User: The target is the YhcG N-terminal domain-containing protein from Enterobacterales.

Target sequence: MLSNSIRPQYTIYYLGAKLIQCIREQASSTLDSIDLFDKFRKKTTSKITFVQYMYTLNWLYLLDLIELNENGDIVICF

Starting antibody Fv, numbered sequentially along each chain: VH: QVQLVQSGAEVKKPGASVKVSCKAFGYTTLKYPIHWVRQAPGQGLEWVGWIKPRYGFTNYAQKFQGRVTMTRDTSISTAYMELSRLRSDDTAVYYCARLKENVKGWAIWGQGTMVTVSS VL: DIQMTQSPSSVSASVGDRVTIACRASESVSSYLNWYQQRPGKAPQLLIYAASTRLSGVPSRFSGSGSGTDFTLTINSLQPEDFATYYCQQDYESSATFGGGTKLEIK

Structure prediction before any mutation:
Amino acid sequence: MLSNSIRPQYTIYYLGAKLIQCIREQASSTLDSIDLFDKFRKKTTSKITFVQYMYTLNWLYLLDLIELNENGDIVICF
Amino acid sequence: QVQLVQSGAEVKKPGASVKVSCKAFGYTTLKYPIHWVRQAPGQGLEWVGWIKPRYGFTNYAQKFQGRVTMTRDTSISTAYMELSRLRSDDTAVYYCARLKENVKGWAIWGQGTMVTVSS
Amino acid sequence: DIQMTQSPSSVSASVGDRVTIACRASESVSSYLNWYQQRPGKAPQLLIYAASTRLSGVPSRFSGSGSGTDFTLTINSLQPEDFATYYCQQDYESSATFGGGTKLEIK
């Protein structure tokens, strides 16, 4: 049995808040994207897909809360 | 190139407070977290805490909780560390440090501020 | 806080020698491990970040390795300017911590 489809808008809102909570406390301001994904899943749920994570990152980027550097690392801007 | 310039040396008595400044110069505003690190004479490096300048979030090493306050004034690209209830074992050089763009370690350090606590 | 244990605390060596410095974390820091060099009276200078990446301008005789809890800085063919104190530092989670340092002295 596959799960019901989840509307990305509702998921991204919740996931965005959780991701902000996760990274606000980090000492490093530059994180590997896979390491952050692992931390994020550990602090929320292991059911988060990489696609949901990427949409969540894109939302934070649009809010000017993160940037990507030349190496593809996530730069925390808050 | 970004430079961090710290305030001058301070001599304080036990029980007083000291406030050290760290001003950023260069193309970038005070954007990245500022870390504070101290080094007592002949001793190793000891992390004191960080401040994230955009919203002023801070985190302090357990040892300094309740005695240290980190602030910033983004309009003049300056971070501050204030240490209260000084004791003789707070005598140290205090450094500020931050990342350089595209470098994950702290590549940019201030020159250090000597704080001497003596009766 | 994650404790960083650095060994040895000091090393006597000659120009041309190979020196290895160890750093152990009390729990995994992944590859969030940096190495600094500090000359007397100077601020620390970053040598290596992310366990093994040399900062631009750092000589190739410096190399870092390891991940998780065990890390190594190696200096091949010591030069006179390499006599300094070396620190490891983790920045994996909410805090940052330094090792106790390794003083490298001329024999």

Expert: All structures and binding outcomes here are predictions, with no measurements behind them.

User: What does heavy-chain P33G do?

Expert: Predicted binding is weaker. Pro33, in CDR-H1, rests against target Ser29, while the glycine candidate has no reliable modelled placement. Losing the side chain may remove that support and loosen the loop.

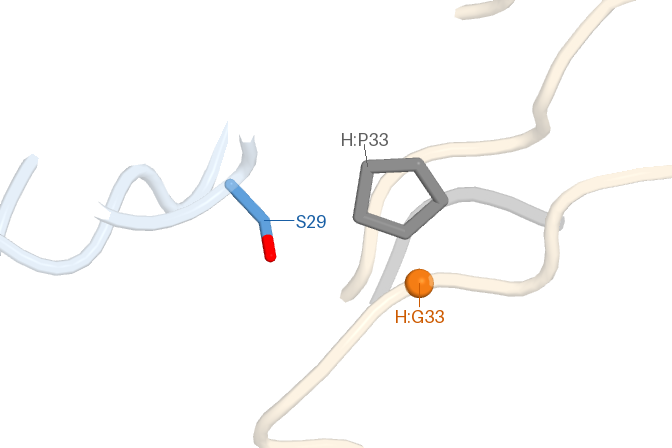
Heavy-chain P33G beside target Ser29, with the old side chain gray, the new orange and target residues blue. In every panel, a dashed line is a polar contact in that particular model; a bond that most other predictions lack is treated as absent in the text.

User: And light-chain Y32G?

Expert: Computed binding goes down. Tyr32, in CDR-L1, lies against target Ser28, Leu31 and Asp35, and hydrogen-bonds to Asp35 and the Asp32 backbone. The new pose is uncertain, but glycine has no ring or hydroxyl to offer.

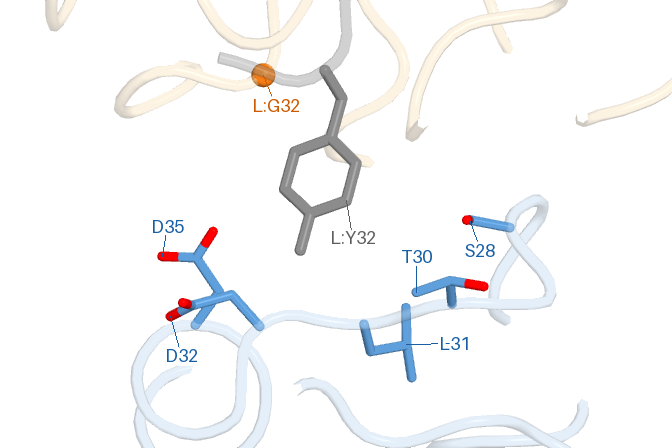
Light-chain Y32G with target Ser28, Leu31, Asp32 and Asp35.

User: What about light-chain S30E with S94T?

Expert: This candidate ranks lower. Originally, Ser30 grazes target Asp35 and Ser94 meets target Glu25. Glutamate might repel Asp35, but without a dependable pose or separate substitutions the cause stays open.

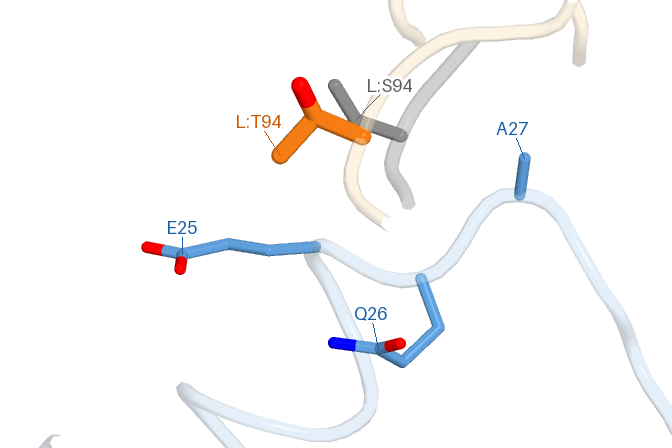
Light-chain S94T near target Glu25, Gln26 and Ala27.

User: How does heavy-chain K31Y fare with light-chain Y92S?

Expert: The predicted effect is negative. Lys31 forms a salt bridge with target Glu67, while Tyr92 leans on target Lys39 and binds it through a backbone hydrogen bond. Losing either the charge or the ring could matter, though the new contacts are unclear.

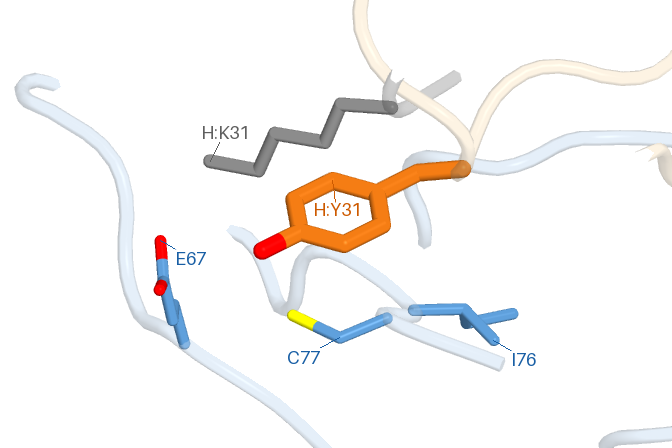
Heavy-chain K31Y with target Glu67, Ile76 and Cys77.

User: And heavy-chain Y55F with light-chain A96V?

Expert: The modelled interaction gets stronger, making this the best design so far. In CDR-H2, Phe55 keeps tyrosine's contact with target Phe78 and adds Leu65, a hydrophobic pair that may suit a ring without a hydroxyl. Light-chain position 96 only skims target Ala27 either way. Neither substitution can be credited alone, and both carry forward.

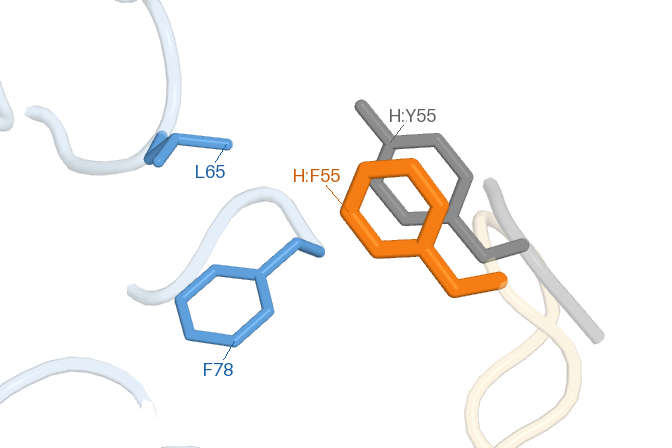
Heavy-chain Y55F beside target Leu65 and Phe78.

User: What happens with heavy-chain F57N plus light-chain Y92Q?

Expert: Predicted binding is far weaker, with no trustworthy pose. Phe57 and Tyr92 lie against target Arg24 and Lys39, respectively. Small amides probably cover those long side chains less well than rings do, though the two effects cannot be separated.

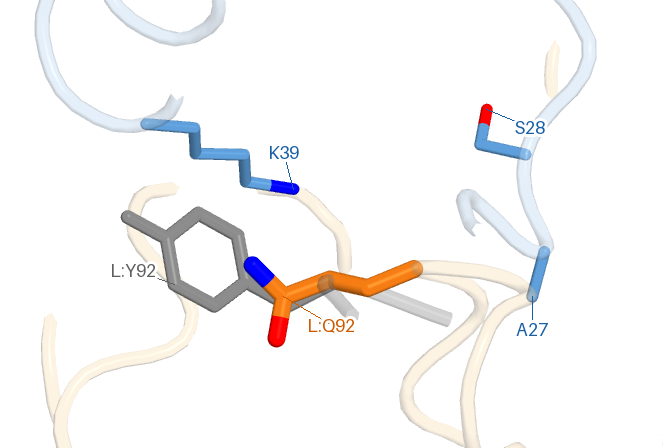
Light-chain Y92Q, overlaid on the earlier design's pose, with target Ala27, Ser28 and Lys39.

User: And light-chain Y32L with E93T?

Expert: Computed binding goes down sharply, and the placement is unresolved. Leucine cannot reproduce Tyr32's hydrogen bond to target Asp35. Glu93 pairs backbone to backbone with target Ala27, which branched threonine might disturb. Either could contribute.

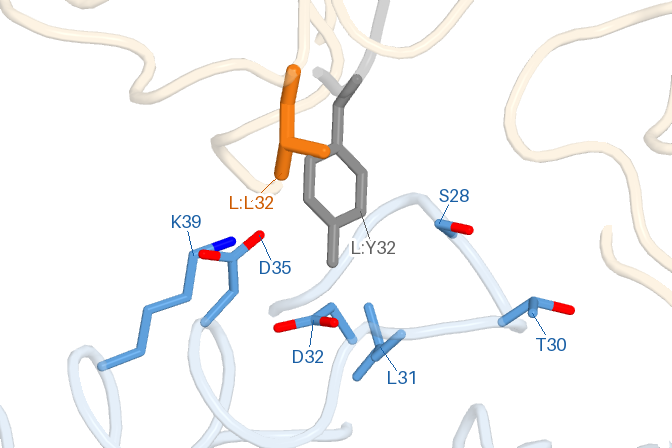
Light-chain Y32L with target Ser28, Leu31, Asp32 and Asp35.

User: What does heavy-chain R54L do?

Expert: It ranks lower. Leucine preserves the contact with target Phe78 but loses arginine's hydrogen bond to the target's Asp64 backbone, suggesting that this CDR-H2 position benefits from a long donor.

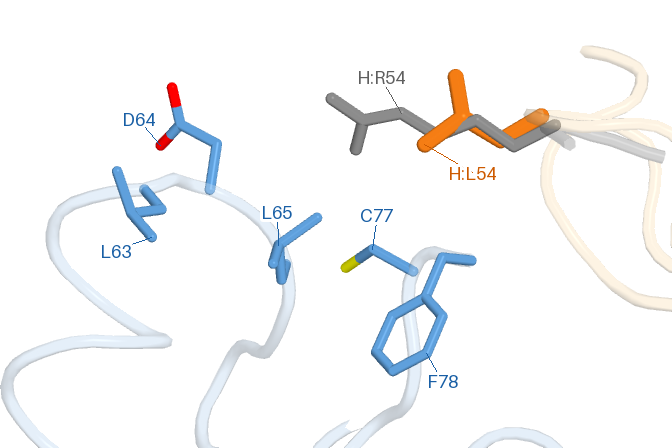
Heavy-chain R54L near target Asp64 and Phe78.

User: How about heavy-chain P33A?

Expert: The predicted effect is positive, and Ala33 is kept. It touches target Ser29 less than proline does, but heavy-chain His35 gains a hydrogen bond to the target's Ala27 backbone, and heavy-chain Asn102 meets target Glu70. Alanine may let the interface settle without glycine's floppiness.

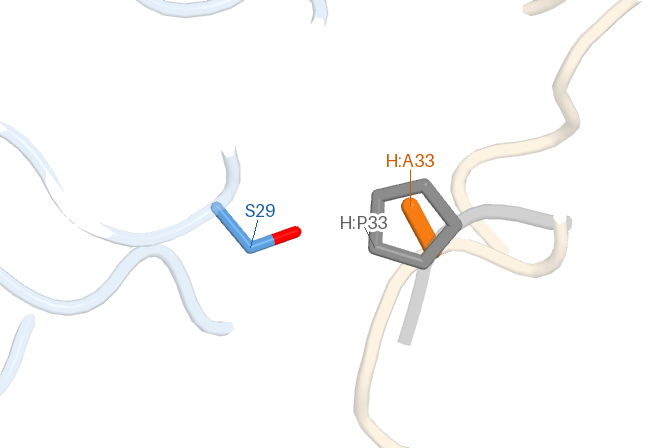
Heavy-chain P33A beside target Ser29.

User: And light-chain Y32H?

Expert: Predicted binding is about the same, so tyrosine stays. Histidine retains only the hydrogen bond to target Asp35, while heavy-chain contacts shift toward target Ser29 and Asn69 and away from Leu65, Cys77 and Phe78. Since glycine and leucine cannot make that bond, it may be this position's key contribution.

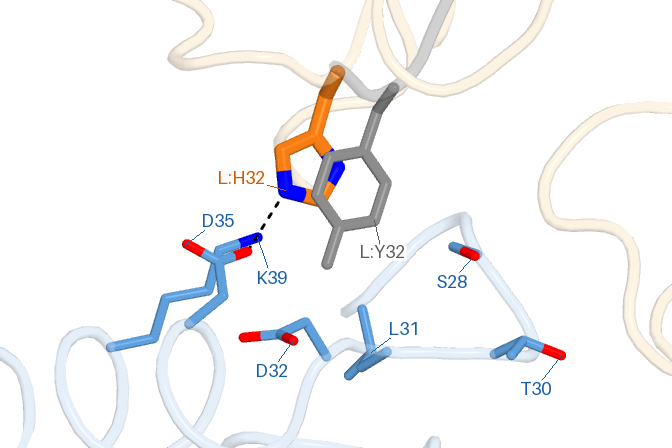
Light-chain Y32H with target Ser28, Leu31, Asp32 and Asp35.

User: What about light-chain E93S with S94D?

Expert: The modelled interaction gets weaker. In CDR-L3, Ser93 keeps the backbone bond to target Ala27. Where Ser94 only brushes target Glu25, Asp94 presses a like charge against it. Repulsion is plausible, though the pair does not isolate it.

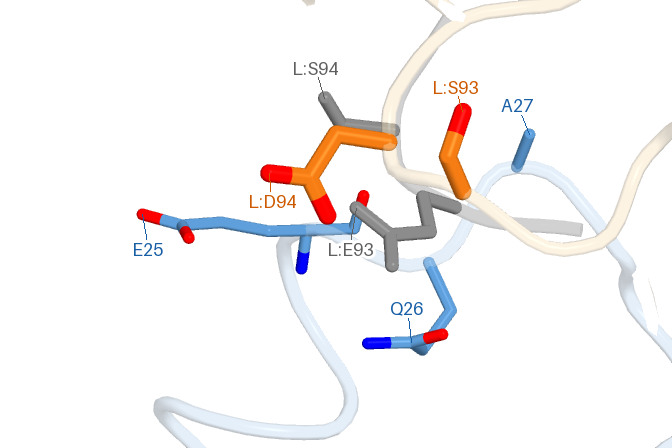
Light-chain E93S and S94D with target Glu25, Gln26 and Ala27.

User: How does heavy-chain F57R fare?

Expert: It ranks higher and becomes the best design so far. Arginine gives up phenylalanine's contact with target Phe78, still lies along Arg24, and adds a salt bridge to Glu25. That pairing apparently outweighs Arg24's like charge, although contacts elsewhere also shift, with heavy-chain Trp50 reaching Glu25 and heavy-chain Phe55 leaving target Leu65.

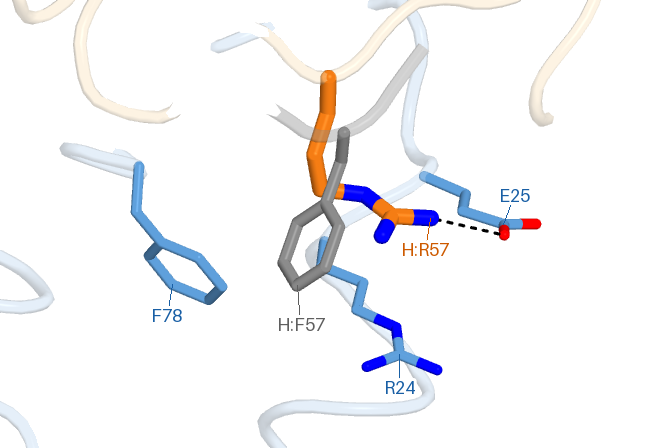
Heavy-chain F57R with target Arg24, Glu25 and Phe78.

User: And heavy-chain N102R?

Expert: Computed binding goes down. Asn102, in CDR-H3, hydrogen-bonds to target Asn69, Glu70 and Asn71. Arginine trades that network for a salt bridge with Glu70, so a compact amide seems to fit this turn better than a long charged side chain.

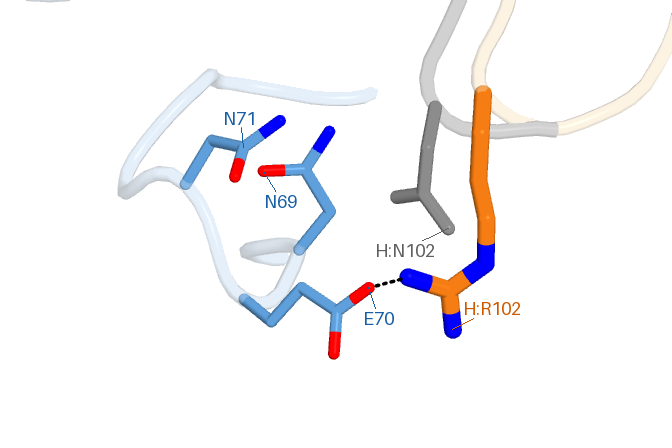
Heavy-chain N102R beside target Asn69, Glu70 and Asn71.

User: What does heavy-chain L99E do?

Expert: Predicted binding is stronger, and the substitution carries forward. Leu99, in CDR-H3, hardly reaches the target's Ser28 to Thr30 loop. Glutamate hydrogen-bonds to the backbone of Ser29 and Thr30 and to the Thr30 side chain, probably satisfying donors that leucine cannot use.

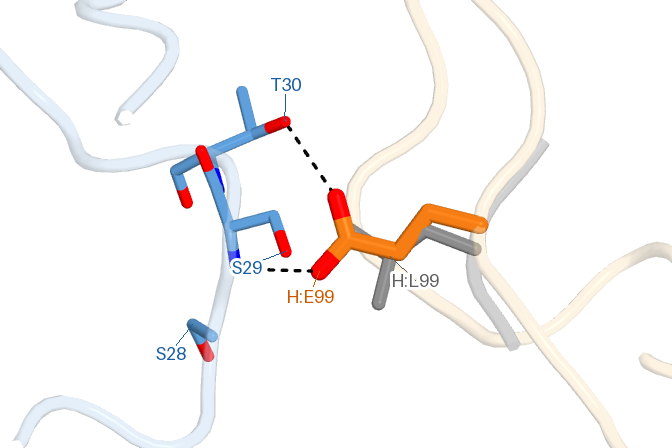
Heavy-chain L99E with target Ser28, Ser29 and Thr30.

User: And light-chain S30R with D91N?

Expert: Computed binding is essentially unchanged, and neither is kept. Arg30 turns a faint contact into salt bridges with target Asp35 and Asp38. However, Asn91 loses aspartate's hydrogen bonds to target Ser28, and light-chain Tyr92 loses its bond to target Lys39. The gains and losses may cancel.

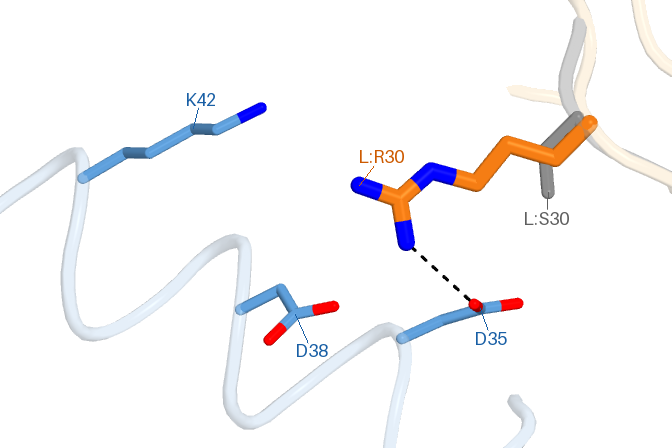
Light-chain S30R near target Asp35, Asp38 and Lys42.

User: Which design ranks highest overall?

Expert: The one carrying heavy-chain P33A, Y55F, F57R and L99E with light-chain A96V. Its predicted binding is far stronger than the starting design's.

Its sequence: VH: QVQLVQSGAEVKKPGASVKVSCKAFGYTTLKYAIHWVRQAPGQGLEWVGWIKPRFGRTNYAQKFQGRVTMTRDTSISTAYMELSRLRSDDTAVYYCAREKENVKGWAIWGQGTMVTVSS VL: DIQMTQSPSSVSASVGDRVTIACRASESVSSYLNWYQQRPGKAPQLLIYAASTRLSGVPSRFSGSGSGTDFTLTINSLQPEDFATYYCQQDYESSVTFGGGTKLEIK

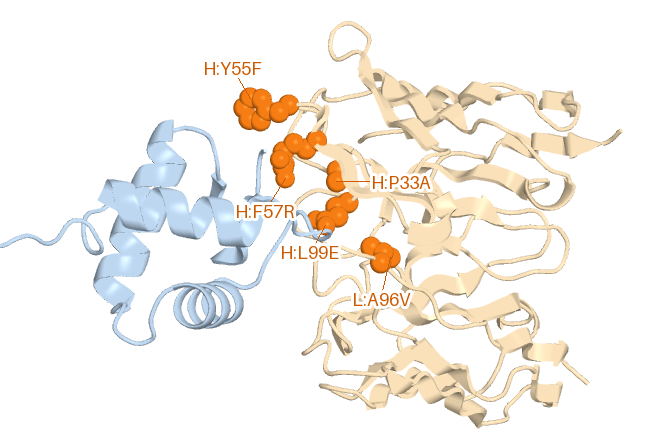
The whole complex, with the target pale blue, the binder pale orange and side chains differing from the start as orange spheres.

User: What does this target want from a binder?

Expert: The predictions favor polar partners for its Glu25 to Thr30 loop, notably heavy-chain Arg57 for Glu25 and heavy-chain Glu99 for Ser29 and Thr30, with a small alanine at heavy-chain 33. Elsewhere on the heavy chain, they favor Arg54 donating to the target's Asp64 backbone and Asn102 fitting its Asn69 to Asn71 turn. Light-chain 32 appears to need a hydrogen-bonding ring, tyrosine or histidine, facing target Asp35.

Paired substitutions give less certain support to heavy-chain Lys31 by target Glu67, heavy-chain Phe55 on target Phe78, and light-chain Asp91 and Tyr92 by target Ser28 and Lys39.

The predictions disfavor glycine at heavy-chain 33 or light-chain 32, and possibly acids at light-chain 30 and 94, which face target acids. Added salt bridges bring no predicted gain in the candidates that give up hydrogen bonds at heavy-chain 102 or light-chain 91.